An arginine stands out at this site, holding a positive charge beside a stretch of strands and loops dotted with hydrophobic side chains. It belongs to our target, a DUF6941 family protein from Lactiplantibacillus, and our binder is a nanobody. Every structure and binding effect here comes from prediction, not measurement.

Target sequence: MTEESISAQIVFSENIDRVNNQNGLGSTVRLVNPTLTLGMPIVPTALSFSATVLTDGLSFDTDHHIKFTITDENNNVLSKVEGDIKSFAEPTKGGFNFNLDFRNVVFQQAGEYNGIFSLDGQNIQSQKFRTFATSVAPTDGMN

Starting nanobody: QVQLQESGGGLVQAGGSLRLSCAASGNINSFDLMGWYRQAPGKEREFVAAIDDFGRTYYADSVKGRFTISRDNAKNTVYLQMNSLKPEDTAVYYCASLFNGYWGQGTQVTVSS

The predicted pose of the binder on its target:
């Protein structure tokens, strides 16, 4: 019987900037252009973007398997990142914040997509996003 | 592929300090969650410290207040500053990418009485 109530939030962004903290300890993450929509300069195309997952309520007294999956509206997988988190042998609940870089993910068409965060085989949170064809035309008549 | 290379281990007297470094190379999400583990003779490998992408840190109770984990994202390097060292800190220290399951080869730390 699981007693854990894990919460997660998913934020997509066009990029992540990682900079060192002013005090010289640790780093700061800056989400560049958080968005629920991504432009496709041509269709189909490959896009690169970041998914930030903010978690709370995770127990660190056992190993966990983390998975993040990008799917289309028919649940076909376009890309995924997955891995294991080793236990800390600590009873105190907390969370990790994950910044996942997705590189060159091929989108066959403009449309609706999902980012799905899973913990230990259980989907914890899902975030819909969309892609759309951009109007980048160099044909304004003056070339 | 992620490669992790530890350095900075050695022999030090009790009460002394050492700074361990872990240089990481690779192109994937390997730096999302980094940590240090240690294995002392006759004991199982145990957690020491971890740091996430946002700089949040986690420590085993036995090292809180003495050890500090930090990272330099420009160099893809994680550090463990170990102060007030005790003989019971003697162990092989391993750098790990916990999200992707990669481990370094380890560096020996020996604290003499």
């Amino acid at each position: 019987m699981t007693e854990e109530s894990i919460s997660a939030q998913i934020v997509f962004s066009e990029n992540i900037d990682r900079v060192n903290n002013q005090n010289g300890l640790g780093s700061t993450v800056r989400l560049v252009n958080p968005t629920l929509t991504l432009g496709m300069p041509i269709v189909p195309t490959a896009l690169s973007f970041s998914a930030t997952v903010l978690t709370d309520g995770l127990s660190f007294d056992t190993d966990h398997h983390i998975k993040f999956t990008i799917t289309d509206e028919n649940n076909n997988v376009l890309s995924k990142v997955e891995g294991d988190i080793k236990s800390f042998a600590e009873p105190t609940k907390g969370g990790f914040n994950f910044n996942l870089d997705f590189r060159n993910v091929v989108f066959q068409q403009a449309g609706e997509y999902n980012g799905i965060f899973s913990l230990d085989g259980q989907n914890i949170q899902s975030q819909k996003f969309r892609t759309f064809a951009t109007s980048v035309a160099p044909t304004d008549g003056m070339n | 592929q992620v490669q992790l290379q530890e350095s900075g281990g050695g022999l030090v007297q009790a009460g002394g300090s050492l700074r361990l470094s872990c240089a990481a190379s690779g192109n994937i999400n390997s730096f999302d969650l980094m940590g240090w583990y240690r294995q002392a003779p006759g004991k199982e490998r145990e957690f020491v410290a971890a740091i996430d992408d946002f700089g949040r840190t986690y420590y085993a109770d036995s090292v809180k207040g003495r050890f500090t984990i930090s990272r330099d994202n420009a160099k893809n390097t994680v550090y463990l500053q170990m102060n007030s060292l005790k003989p019971e800190d003697t162990a092989v220290y391993y750098c790990a990418s916990l999200f992707n399951g990669y481990w370094g080869q380890g560096t020996q730390v020996t604290v003499s009485s």

Numbering runs sequentially along each chain and follows no antibody scheme. Each mutant is built on the incumbent, the best design so far, and compared with it.

## Mutant 1: L33Q

Does the L33Q mutant bind less well than the starting design?

Result: Yes, much less well, by prediction. In CDR1, L33 rests against the target's I85 and F96. With glutamine, the binder finds no reliable placement, plausibly because a polar amide suits these greasy neighbours poorly. We keep leucine.

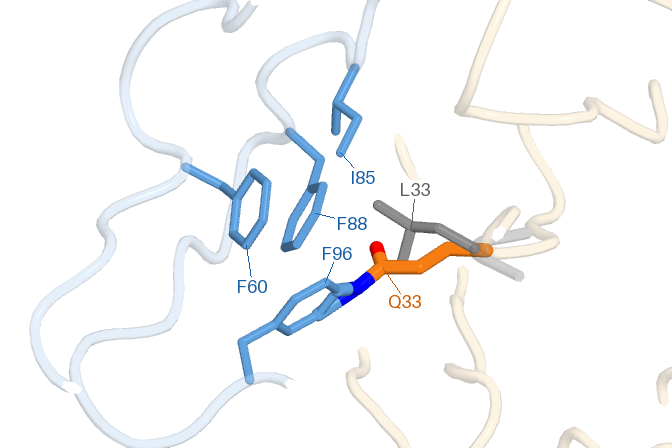
L33Q near target I85 and F96, with the old side chain gray, the new one orange and target residues blue. Only one of the repeated predictions is pictured each time, with dashes for its possible hydrogen bonds; the text counts only contacts that most of the models share.

## Mutant 2: D32Y

Is binding impaired by D32Y?

Result: Not at all; predicted binding is enhanced. This CDR1 aspartate touches the target's N99, whereas tyrosine reaches the target's F98 and L100. A ring probably suits that hydrophobic pair, although contacts also shift elsewhere. This mutant becomes the incumbent.

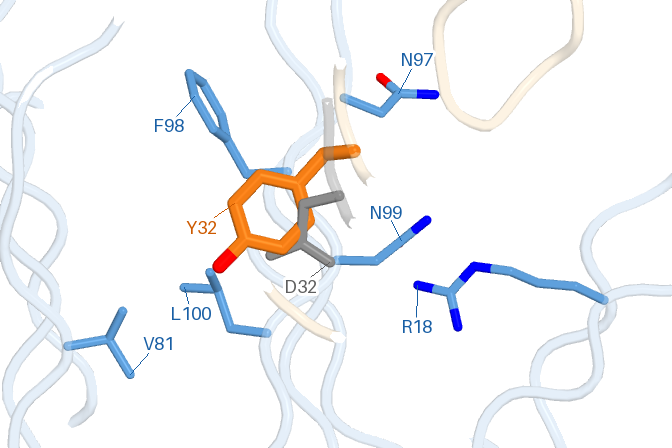
D32Y with target F98, N99 and L100.

## Mutant 3: F54L/F99L/N100Q

What is your call on F54L/F99L/N100Q: keep, cut or indifferent?

Result: Cut; modelled binding worsens sharply. In the incumbent, CDR2's F54 lies against target V29 and N97. In CDR3, F99 covers target I66 and V81 through G83, while N100 hydrogen-bonds to the backbone of target D84. The mutant has no trustworthy docked structure, and we cannot single out one replacement.

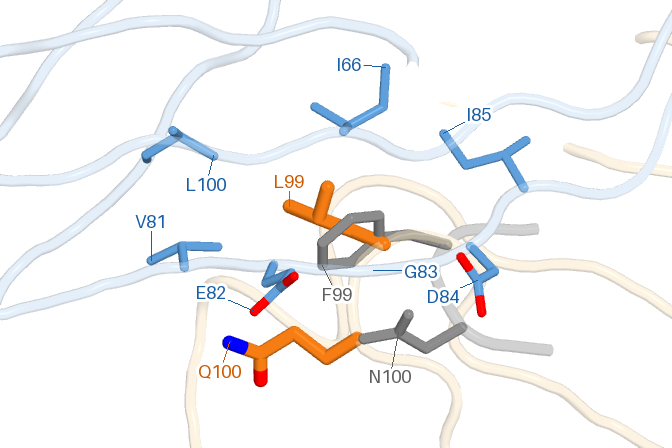
F99L/N100Q with target I66 and V81 through I85.

## Mutant 4: N100Y

After N100Y, how well does this nanobody bind?

Result: Probably far less well than before. The binder's N100 sits against target G83 and hydrogen-bonds to D84. With tyrosine, the complex cannot be modelled with confidence. The ring may be too bulky for so close an approach to the target's strand, and asparagine stays.

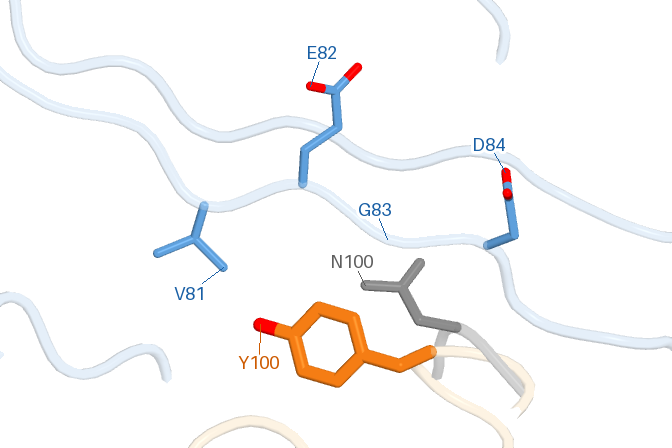
N100Y beside target G83 and D84.

## Mutant 5: L98A

L98A: keep or toss, binding-wise?

Result: Toss; computed binding worsens. This CDR3 leucine makes a backbone hydrogen bond with target K86 and leans its side chain on target F88. Alanine keeps the bond but loses the ring contact. The binder's A50 now touches that ring, apparently without making up the difference.

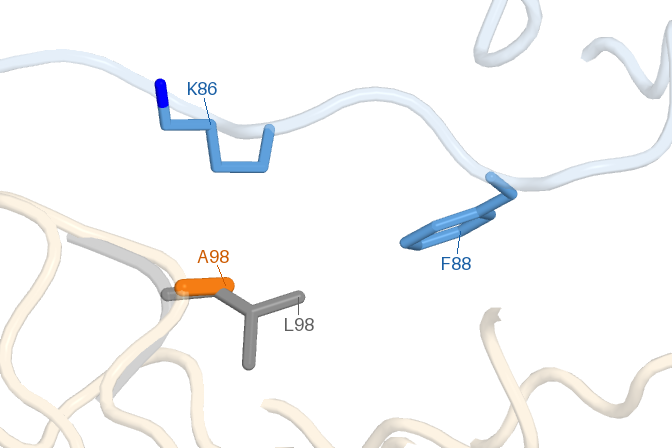
L98A with target K86 and F88.

## Mutant 6: Y32N/F99R/N100V

With Y32N/F99R/N100V, would you call the binder stronger or weaker?

Result: Much weaker, as predicted. N32 keeps contact with target F98 and bonds to the backbone of target N99, but leaves L100. R99 trades phenylalanine's packing for hydrogen bonds to the backbone of target E82 and D84. V100 merely grazes D84, without asparagine's bonds. The CDR3 disruption may be responsible, but no replacement is isolated, and none is kept.

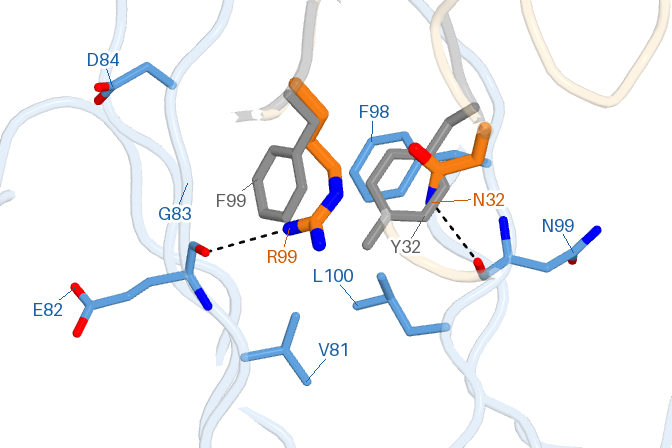
F99R/Y32N with target E82, D84, F98 and N99.

## Mutant 7: F99N

Does the F99N mutant bind less well than the incumbent?

Result: No, it is expected to bind about as well. The binder's residue 99 gives up its contacts with target I66 and V81 through G83, and pairs backbone to backbone with D84. Meanwhile the binder's Y32 reaches I66, which may compensate. The ring seems dispensable here, but a tie leaves the incumbent in place.

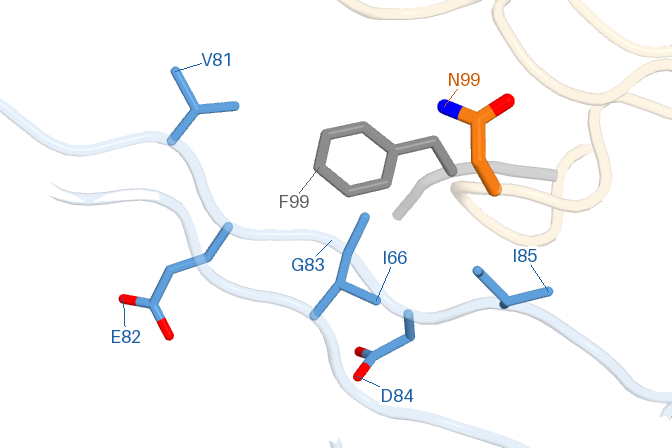
F99N with target I66 and V81 through D84.

## Mutant 8: F99L

Is binding impaired by F99L?

Result: Yes, the prediction is impaired binding. Leucine still touches target I66 and G83, but exchanges V81 and E82 for D84. Since asparagine is tolerated, lost hydrophobic area alone cannot explain this. Leucine may offer neither the ring's coverage nor the backbone pairing seen with asparagine. F99 stays.

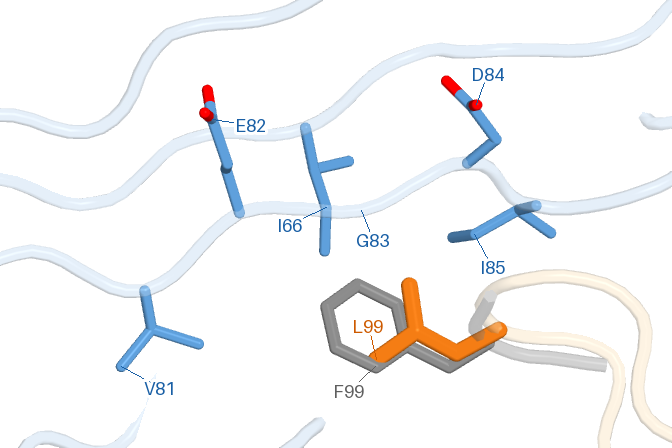
F99L with target I66, V81, G83 and D84.

## Mutant 9: D53F

How would you call D53F: keep, cut or indifferent?

Result: Cut; predicted binding falls steeply. In CDR2, D53 forms a salt bridge with the target's arginine, R18, and a hydrogen bond with target N99. Phenylalanine touches target I16, R18, V29 and N99, and its backbone bonds to R18, yet both polar side-chain interactions vanish. Broader contact seems a poor substitute for a matched charge.

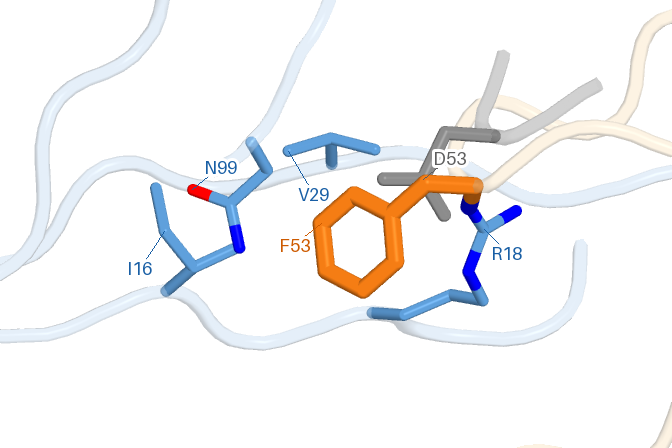
D53F with target I16, R18, V29 and N99.

## Mutant 10: L33W/D53W/F99H

How well does the nanobody bind after L33W/D53W/F99H?

Result: Probably much less well, and no dependable pose emerges. Tryptophans replace both the leucine against target F88 and F96 and the aspartate paired with R18, while histidine alters the ring over target I66. Crowding and the missing charge are plausible causes that we cannot separate. The incumbent stands.

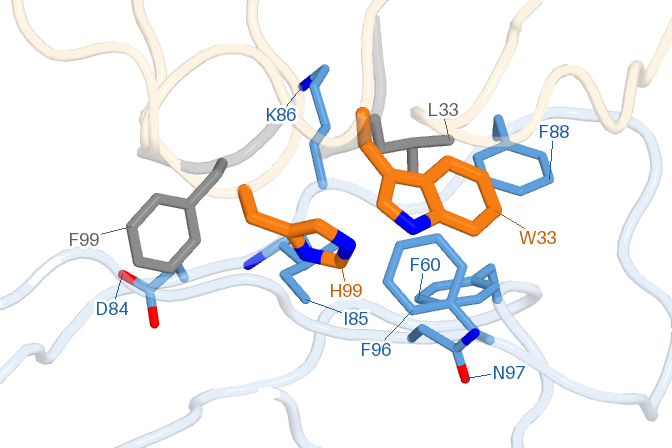
F99H/L33W laid onto the earlier design's pose, near target D84, I85, F88 and F96.

## Mutant 11: Y32N/D52E/R56K

For binding, do we keep or toss Y32N/D52E/R56K?

Result: Keep; modelled binding improves, and all three enter the new incumbent. N32 leaves target F98 and L100 to touch target N99 and hydrogen-bond to its backbone. In CDR2, E52 still meets target F96, and K56 preserves the bond to the backbone of target G95. The new bond from N32 may help, but credit belongs to the set. Recall that Y32N also appears in mutant 6, with very different companions.

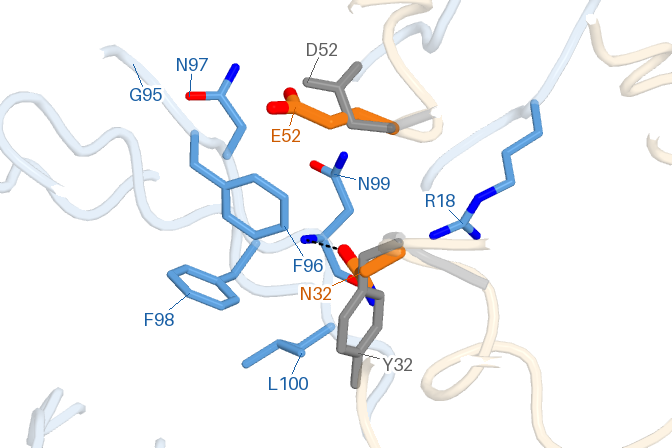
Y32N/D52E with target F96, F98, N99 and L100.

## Mutant 12: N32S

Would N32S make a stronger or weaker binder?

Result: Weaker, by prediction. Serine loses the hydrogen bond to the backbone of target N99 and only brushes the nearby residues. It is polar too, but probably too short to fill the space that asparagine or tyrosine occupies. N32 stays.

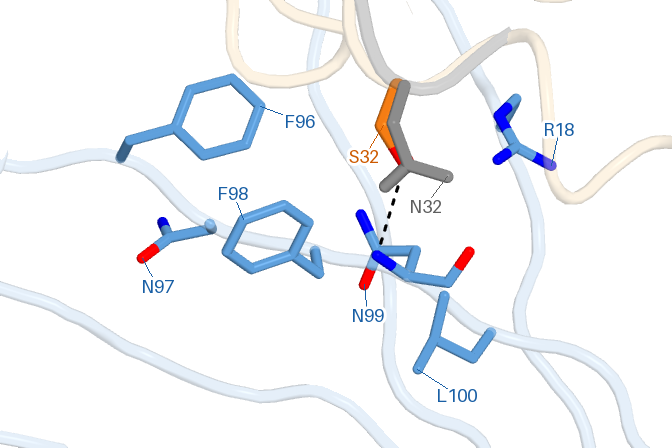
N32S with target R18 and F96 through L100.

## Mutant 13: D53S

Does the D53S mutant bind less well than the incumbent?

Result: Yes, it is computed to bind less well. Serine preserves the hydrogen bond to target N99 but loses the salt bridge to R18 and the contact with V29. A large and a small neutral residue have now both fallen short, which points to the charge as important. We retain aspartate.

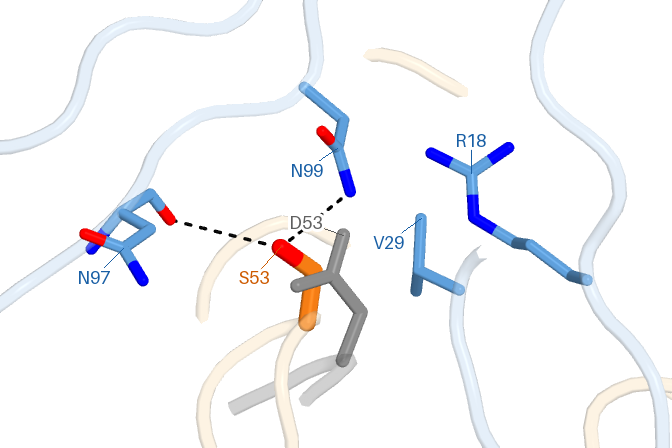
D53S with target R18, V29 and N99.

## Mutant 14: I28T/N29F/K56S

Is binding impaired by I28T/N29F/K56S?

Result: Yes, predicted binding is impaired. In CDR1, T28 swaps packing against target D101 for a hydrogen bond. F29 spreads over target V81 through G83 and L100, but drops asparagine's bond to the D101 backbone. S56 loses the bond to target G95 and makes no lasting contact. Either lost bond could matter, and the set is discarded.

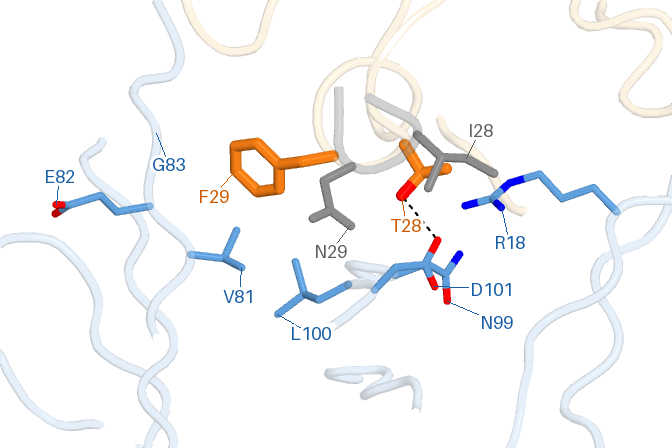
N29F/I28T with target V81, E82, G83, L100 and D101.

## Mutant 15: N29S/E52D/Y58H

Your call on N29S/E52D/Y58H: keep, cut or indifferent?

Result: Indifferent; expected binding is about flat, so the incumbent remains. S29 abandons target V81, L100 and D101. In CDR2, D52 adds a bond to the backbone of target N97, while H58 stays against target F60 and F88 and bonds to the G95 backbone. Gains in one loop may offset losses in the other.

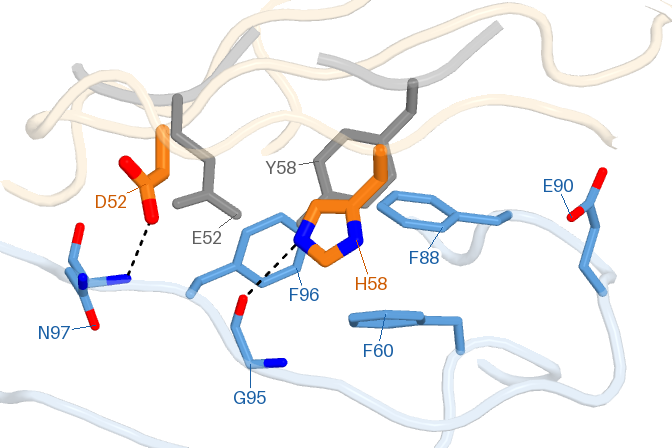
Y58H/E52D with target F60, F88, G95, F96 and N97.

## Mutant 16: F54Y

After F54Y, how well does this nanobody bind?

Result: Probably better than before, making this the incumbent. The ring remains against target V29 and N97, loses touch with target N99, and gains a hydrogen bond to N97. The added hydroxyl likely suits this partly polar surface. The binder's K56 loses its bond to target G95, so that bond appears inessential.

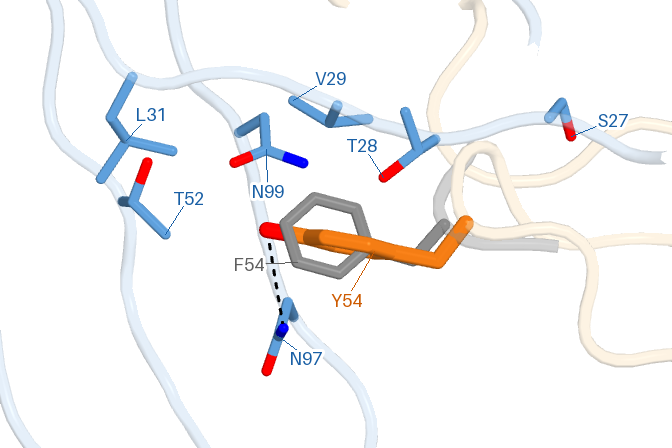
F54Y with target V29, N97 and N99.

## Mutant 17: N29R

N29R: keep or toss?

Result: Toss; computed binding worsens greatly. N29 nestles against target V81, L100 and D101 and bonds to the D101 backbone. Arginine retains only a contact with D101, without a salt bridge, and the binder's I28 loses its hold on target R18 and D101. Since serine is tolerated in mutant 15, the long charged chain may be displacing the loop.

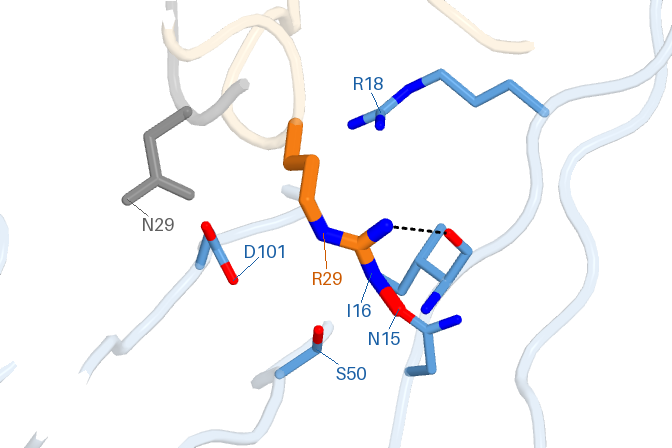
N29R with the old binder laid onto the new pose, near target I16, R18 and D101.

## Mutant 18: N32S

If we make N32S now, with Y54 in place, is the binder stronger or weaker?

Result: Much weaker, in the prediction. This time serine keeps the bond to the backbone of target N99, but still loses asparagine's packing against that residue. The binder's F99 also loses its backbone bond with target D84. Fit probably matters beyond the hydrogen bond, though the contacts do not fully explain the size of the drop. N32 stays.

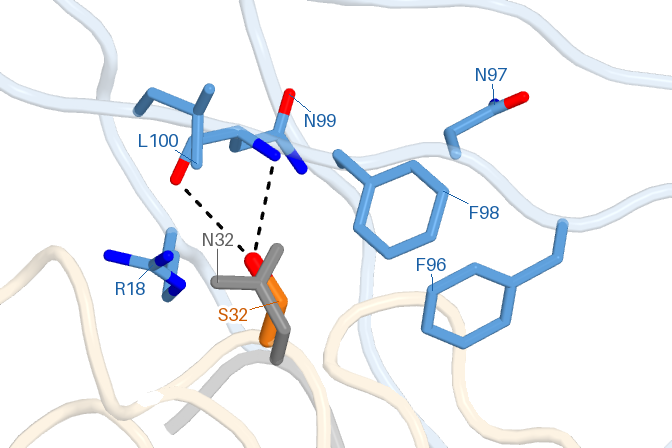
N32S with target N97, F98, N99 and L100.

## What this target wants

The best design overall is mutant 16, which differs from the start by D32N/D52E/F54Y/R56K. It is predicted to bind far better than the start, with a confidently modelled interface.

Final nanobody: QVQLQESGGGLVQAGGSLRLSCAASGNINSFNLMGWYRQAPGKEREFVAAIEDYGKTYYADSVKGRFTISRDNAKNTVYLQMNSLKPEDTAVYYCASLFNGYWGQGTQVTVSS

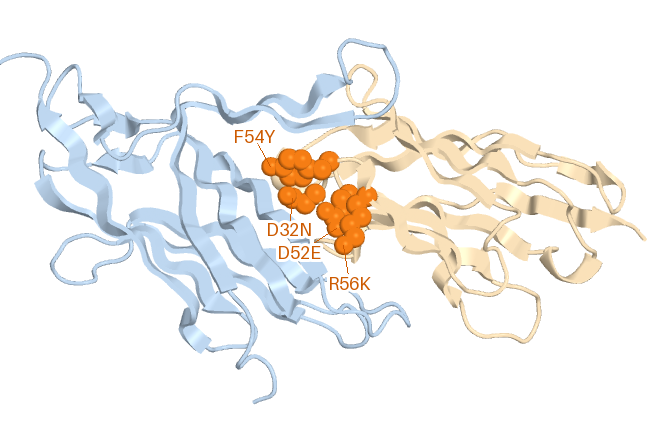
The final complex, with the target pale blue, the binder pale orange and side chains that differ from the start as orange spheres.

Around the target's R18, V29 and N97, the predictions favor aspartate at binder position 53 for the salt bridge, and tyrosine at 54 for a ring that also hydrogen-bonds. Along target N99 to D101, they favor asparagines at binder positions 32 and 29, which combine close fit with bonds to the backbone. E52 and K56 are supported only as a set with N32.

Against the target's F96 and F88, the predictions favor leucines at binder positions 33 and 98, with F47 and Y58 also covering F88. CDR3 runs beside target G83 to K86 through backbone hydrogen bonds. There, phenylalanine and asparagine fare comparably at binder position 99, and asparagine remains the choice at 100.

In the binder, the predictions argue against a neutral residue at 53, serine at 32, arginine at 29, glutamine at 33, alanine at 98, leucine at 99 and tyrosine at 100. They favor side chains that match the local charge and fill the available space while leaving the backbones close enough to pair.